# Editing an antibody Fv against maltokinase

A histidine flanked by two arginines marks a mostly helical patch on the target, maltokinase. The binder is an antibody Fv, with residues labelled heavy or light and numbered sequentially along each chain. All structures and binding outcomes here come from computation, not experiment.

Target sequence: MPQPAVRDVAGMLRSFDYAGRSVDPRQPDWAVRCRAAYCSGYGEAAGRDPRTEPVLLRAYETDKAVYEVLYEARHRPEWLPVPMAAVRRLATADPAA

Starting design: VH: QVQLQQSRAELARPGASVKMSCKASGYTFTSYPMQWVKQRPGQALEWIGYINPRSGNTKNNQKFKDKATLTADKSSSTAYMQLSSLTSDDSAVYYCARPSPSDSYWGQGTTLTVSS VL: DIVLTQSPAILSVTPGDSVSLSCRASQSIFKPLHWYQQRSHESPRLLITYASDRASGIPSRFSGNGSGTDFTLNINSVETEDFGMYFCQQDRSFPETFGGGTKLEIK

Predicted structure:
Amino acid sequence: MPQPAVRDVAGMLRSFDYAGRSVDPRQPDWAVRCRAAYCSGYGEAAGRDPRTEPVLLRAYETDKAVYEVLYEARHRPEWLPVPMAAVRRLATADPAA
Amino acid sequence: QVQLQQSRAELARPGASVKMSCKASGYTFTSYPMQWVKQRPGQALEWIGYINPRSGNTKNNQKFKDKATLTADKSSSTAYMQLSSLTSDDSAVYYCARPSPSDSYWGQGTTLTVSS
Amino acid sequence: DIVLTQSPAILSVTPGDSVSLSCRASQSIFKPLHWYQQRSHESPRLLITYASDRASGIPSRFSGNGSGTDFTLNINSVETEDFGMYFCQQDRSFPETFGGGTKLEIK
């Protein structure tokens, strides 16, 4: 569990938002459920659920989502809504996950 | 499971043109750009450009503007690069790559040798 | 064009050593700086994206840090499969560019 394990987890959580694009848009909580299940499974395997550091986890996920916005705007603008929605979610005072 | 299969090695004479291919599998071809990169022996990697397979739009490194032409065929999930007016400086390994914000998959490379 | 200068050009180490590889950008690029490994006769392999994020399947002994102009790839306890070339790449601005590389070699 090298430093910082929370950063690796944050990177994986971003993949669920991207995978969710291919899921029915009428299932808005699919990525929420996947992120939660991943964190729980990680905690079982590694001995500590990464959500025990919620401020740090949110900070790393937000940093990555901002990069995704810049990347998608430049390279594939039709994907831009995915990271934009994540930035909006992570910027709220009371995120769902 | 993502796989980029590039066409075989090419031998060409100066002044000729070659067209090499990169066949994608294991993902939705039109959902990602395809990049092309040049590597001469002992030299740094050089970014040639990319193509958006959905729209056909390209972004090319100015250095390769008149050298490389990038195209894609959605029906066969294959990207192509044509190199024109070949010189010995074009001898290199050429890679296709499928980048994303979190990962990147590379083909095995196509070696081009230009000799008189 | 943004120039990426890697140092040192060659780094000779014994397995088990920990090392740091440097990449310096000619102008600020914030964080879109990525690290690749290329073993002899192989295609490049993404190690680190966005200065610090490990790509999928990359061992935890690899880590990255930095922002702006100065970036570092760290390899804790080098293993025999780690020898080869390491490149940094930026995609902040077109054209995308690569550094000249650092060769990590045994001894």

The starting design has no reliably modelled position on the target. It serves as the first baseline, the best design so far, against which a variant is compared.

1. Light S52Y is predicted to strengthen binding. The Fv now adopts a defined pose, in which this CDR-L2 tyrosine rests against target R7 and Y60, hydrogen-bonds to D63 and makes a backbone hydrogen bond to Q3. The ring plausibly reaches surface that serine cannot, and the edit is kept.

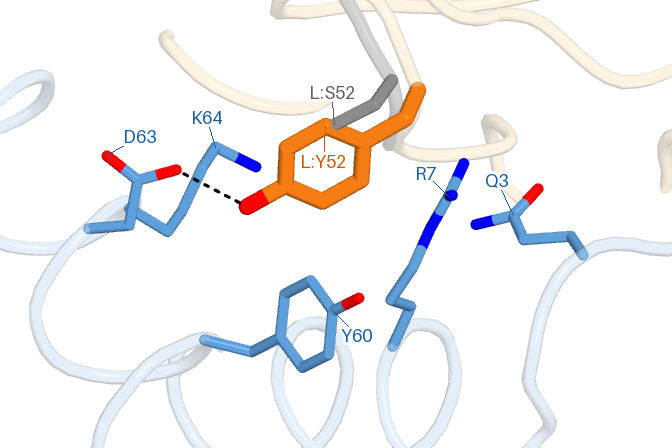
Light S52Y near target Q3, R7, Y60 and D63, with the old side chain gray, the new one orange and target residues blue. These views use one predicted model apiece and draw its polar contacts as dashes; the discussion ignores those that don't recur across predictions.

2. Heavy T30I with light F94M leaves predicted affinity about the same. Heavy position 30, in CDR-H1, only grazes target E78 either way. In CDR-L3, methionine keeps phenylalanine's contact with target R74 but not H75, while light H34 and D91 lose their packing against target Y67. The losses seem tolerable, but neither edit is adopted.

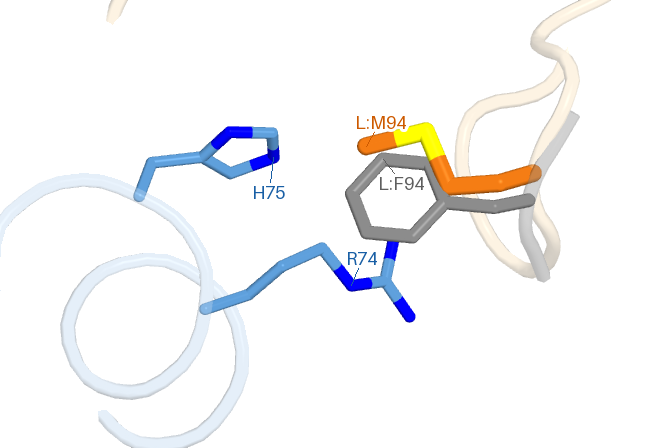
Light F94M beside target R74 and H75.

3. Heavy P101Q with light R92L is expected to reduce affinity. In the baseline, the CDR-H3 proline nestles against target Y67, E68 and Y71, and the CDR-L3 arginine makes a backbone hydrogen bond to target R74. The variant has no dependable pose. Losing proline's rigidity may matter, but either edit could be responsible.

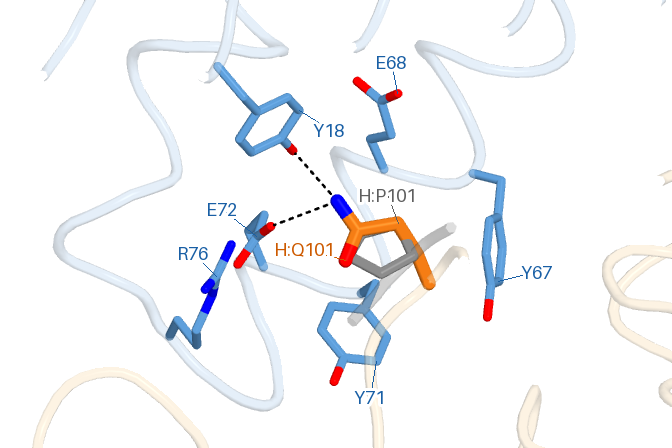
Heavy P101Q among target Y67, E68, Y71 and R76.

4. Light Y52N gives a poorer predicted binder. Tyrosine met target Q3, R7, Y60 and D63, whereas with asparagine the Fv cannot be placed with confidence. As with the original serine, a small polar side chain appears insufficient at this stage.

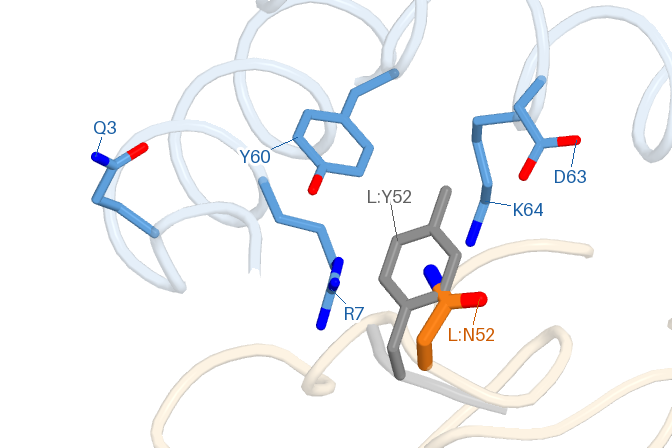
Light Y52N with target Q3, R7, Y60 and D63.

5. Heavy Y50L makes little difference to predicted binding. Leucine preserves this CDR-H2 position's packing against target H75 but cannot hydrogen-bond to the R74 backbone. Meanwhile heavy S100 gains a backbone hydrogen bond to target Y71, which may compensate. The baseline stands.

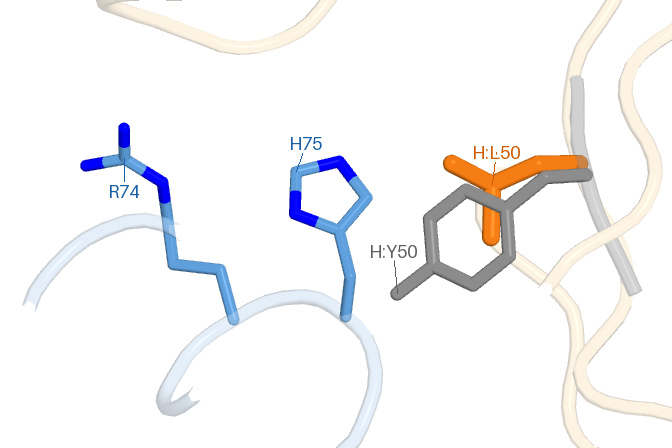
Heavy Y50L next to target R74 and H75.

6. Heavy P33S with heavy S100G is predicted to stabilize the complex. Both old residues only brushed the target. In CDR-H1, serine now packs against target H75 and hydrogen-bonds to it, including backbone to backbone. In CDR-H3, glycine makes a backbone hydrogen bond to target Y71. Nearby, heavy S31 trades target R76 and W79 for a hydrogen bond to E78, heavy P99 and P101 settle against target H75 and R76 respectively, and heavy Y50 loses its bond to target R74. Serine offers a backbone NH and a hydroxyl that proline lacks, and glycine may let its loop fit closer. Their contributions cannot be separated, and both are carried forward.

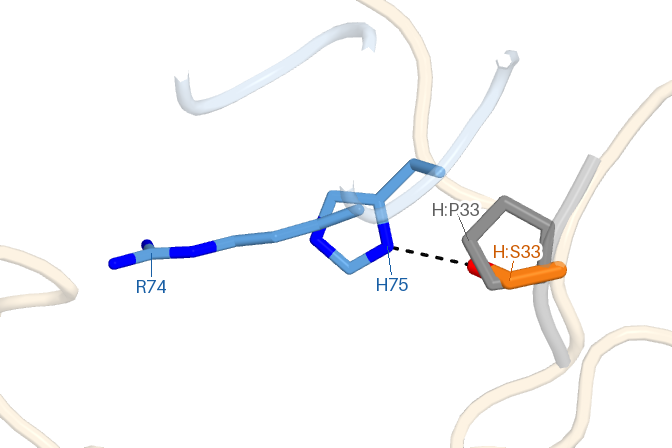
Heavy P33S by target R74 and H75, with the old binder laid onto the new pose.

7. With heavy P99E, predicted affinity decreases. This CDR-H3 position exchanges packing against target H75 for a backbone hydrogen bond to Y71. Heavy S33 is left with only a hydrogen bond to the target H75 backbone, though heavy S31 and Y32 now reach target W79. The disturbed fit around the histidine probably outweighs these gains.

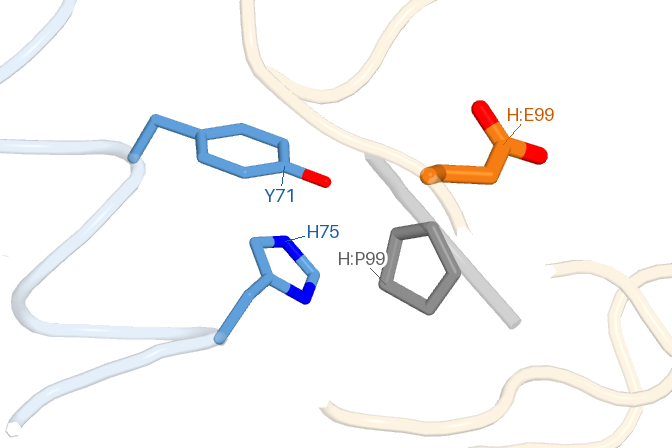
Heavy P99E alongside target Y71 and H75.

8. Light F94Y is expected to leave affinity essentially unchanged. The ring still lies against target R74 and adds a hydrogen bond to it. Such a bond may do little more than replace one with water. Phenylalanine stays.

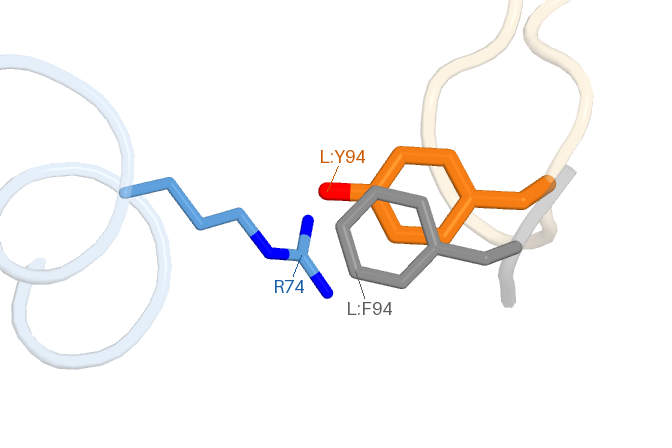
Light F94Y beside target R74.

9. Heavy S102F with light D91L is predicted to weaken binding. The CDR-H3 phenylalanine reaches target Y18, where serine had no lasting contact. In CDR-L3, aspartate's hydrogen bond and packing with target Y67 and its backbone bond to R74 give way to a glancing touch on R74. Light H34 and Y50 also lose hydrogen bonds, to target Y67 and the D63 backbone respectively. Stripping Y67 of polar partners is a likely cost, though neither edit is tested alone.

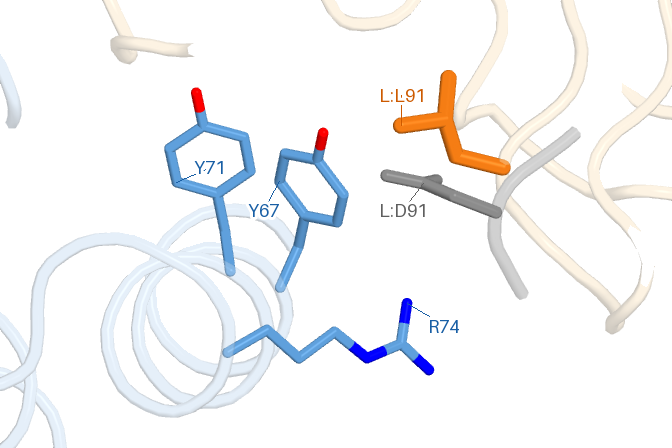
Light D91L near target Y67, Y71 and R74.

10. Light F30E is expected to enhance affinity. The CDR-L1 phenylalanine lay against target D63, while glutamate has no persistent partner, so the contacts do not explain the gain. Removing a greasy ring from beside a carboxylate might help. The edit joins the baseline.

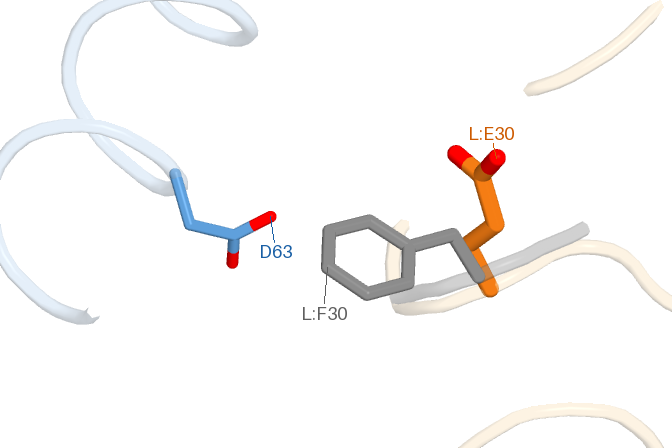
Light F30E and target D63.

11. With light K31R, Y52S and D53E together, predicted affinity increases. In CDR-L1, lysine's salt bridge to target D63 is replaced by arginine's hydrogen bond to Q3 and packing against R7, despite their like charges. Light Y52, by now resting only on target R7, becomes a serine that skims Q3. Light E53 preserves the CDR-L2 salt bridge to target K64, and light Y50 loses its contacts with target D63. Arginine may be taking over tyrosine's role at R7, but no edit is isolated. All three are kept.

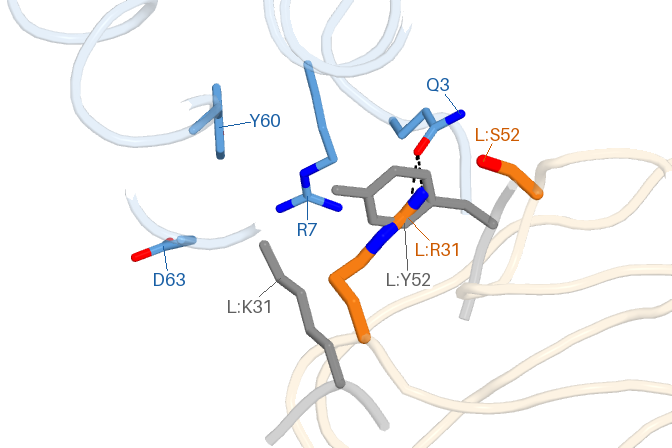
Light K31R and Y52S with target Q3, R7, Y60 and D63.

12. Heavy P101F with light R31K is predicted to destabilize the complex. Phenylalanine contacts target Y18, Y67, E68 and Y71, where proline lay against R76. Lysine stays against target R7 and swaps the Q3 hydrogen bond for a salt bridge to D8. The new contacts look attractive, so the cost may lie in altered loop shape or the lost arginine.

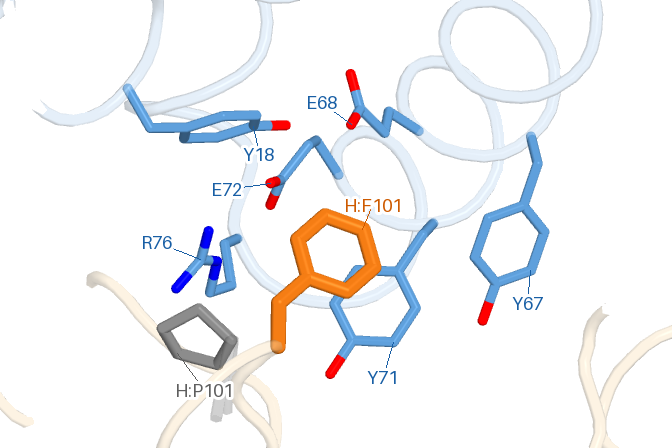
Heavy P101F among target Y18, Y67, E68, Y71 and R76.

13. Heavy R54N with light R31K and E53D yields a poorer predicted binder. In CDR-H2, asparagine gives up arginine's packing and salt bridge with target E78. Light K31 touches target R7 but lacks the bond to Q3, and light D53 still pairs with target K64. Light R31K is shared with the previous variant, making it a suspect, though not a proven cause.

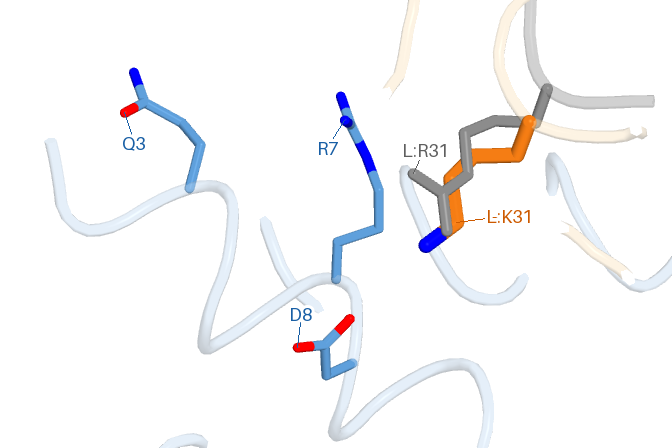
Light R31K near target Q3, R7 and D8.

14. Predicted affinity holds steady with heavy Y50F. Both rings sit against target R74 and H75, suggesting that the hydroxyl is dispensable, as the earlier leucine also implies. The baseline keeps tyrosine.

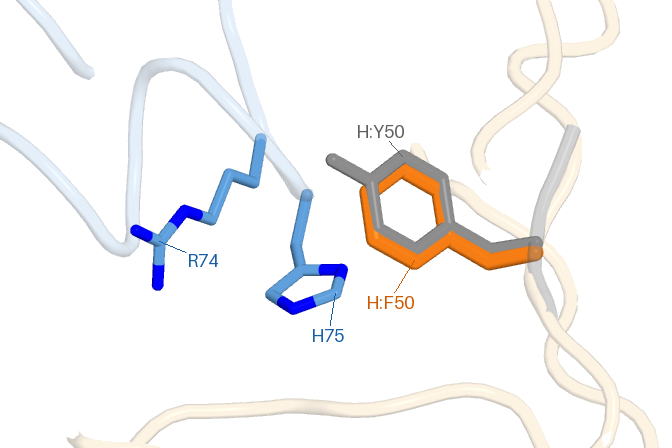
Heavy Y50F beside target R74 and H75.

15. Light D91N is a comparable predicted binder and is not adopted. Asparagine loses the packing against target Y67 but retains the hydrogen bond. Read alongside the leucine variant, this suggests that hydrogen bonding matters more here than negative charge.

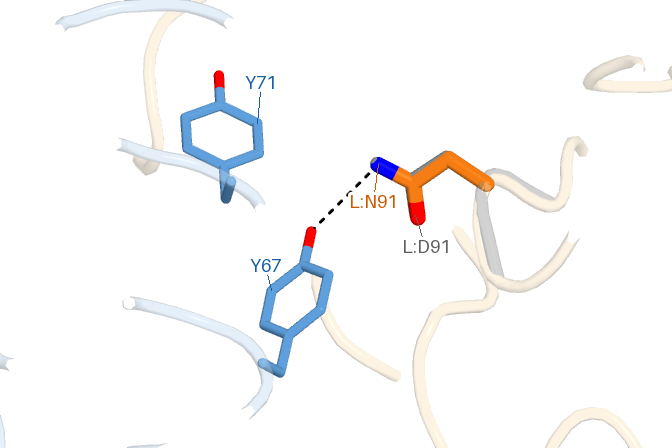
Light D91N with target Y67 and Y71.

16. Light Y50D is predicted to weaken binding greatly. The CDR-L2 tyrosine lay across target K64 and Y67, whereas aspartate offers only a salt bridge to K64. Contacts shift widely: light E30 comes near the like-charged target D63, and light F94 leaves target R74. New contacts from light R92 to target D63 and heavy Q35 to target H75 do not make up the difference. The ring probably helps seat the whole interface.

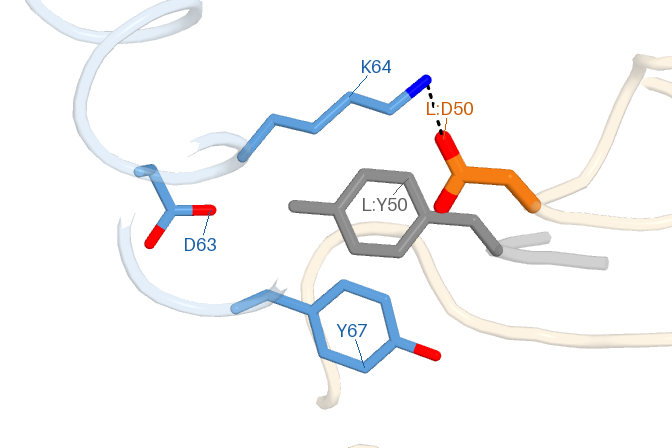
Light Y50D by target D63, K64 and Y67.

17. Heavy R54Q has no appreciable effect on predicted affinity, and the baseline is retained. Glutamine loses both the packing and the salt bridge with target E78, so that pairing seems to contribute little. This points tentatively to the light-chain edits as the problem in variant 13.

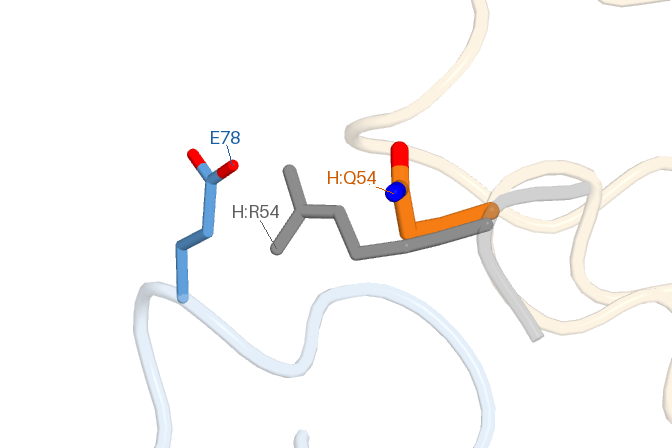
Heavy R54Q and target E78.

The best design overall is variant 11, a far better predicted binder than the start, with a confidently modelled interface. It carries heavy P33S and S100G and light F30E, K31R and D53E. Light position 52 is back to serine.

Final design: VH: QVQLQQSRAELARPGASVKMSCKASGYTFTSYSMQWVKQRPGQALEWIGYINPRSGNTKNNQKFKDKATLTADKSSSTAYMQLSSLTSDDSAVYYCARPGPSDSYWGQGTTLTVSS VL: DIVLTQSPAILSVTPGDSVSLSCRASQSIERPLHWYQQRSHESPRLLITYASERASGIPSRFSGNGSGTDFTLNINSVETEDFGMYFCQQDRSFPETFGGGTKLEIK

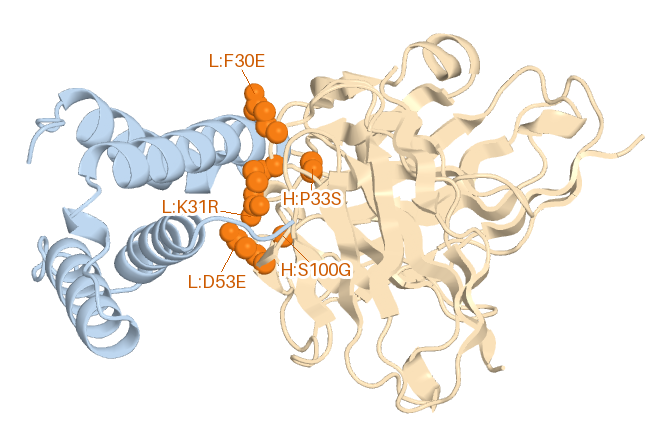
The final complex, with the target pale blue, the binder pale orange and side chains that differ from the start as orange spheres.

The predictions favor a binder that holds target H75 and Y71 with its heavy chain, and target K64 and Y67 with its light chain. On the heavy side, that means small residues making backbone hydrogen bonds, S33 and G100, supported by prolines at 99 and 101. On the light side, it means a ring at 50, a hydrogen-bonding side chain at 91 and glutamate over phenylalanine at 30. Light R31, facing target Q3 and R7, is favored in combination with light S52 and E53. Heavy 50 and light 94 accept several aromatic or hydrophobic side chains, and heavy 54 need not be charged.

The models disfavor acids in place of light Y50 or heavy P99 and, less certainly, leucine at light 91 or replacement of heavy P101. On this surface, an added salt bridge or extra contacts need not raise predicted affinity when the existing fit is disturbed.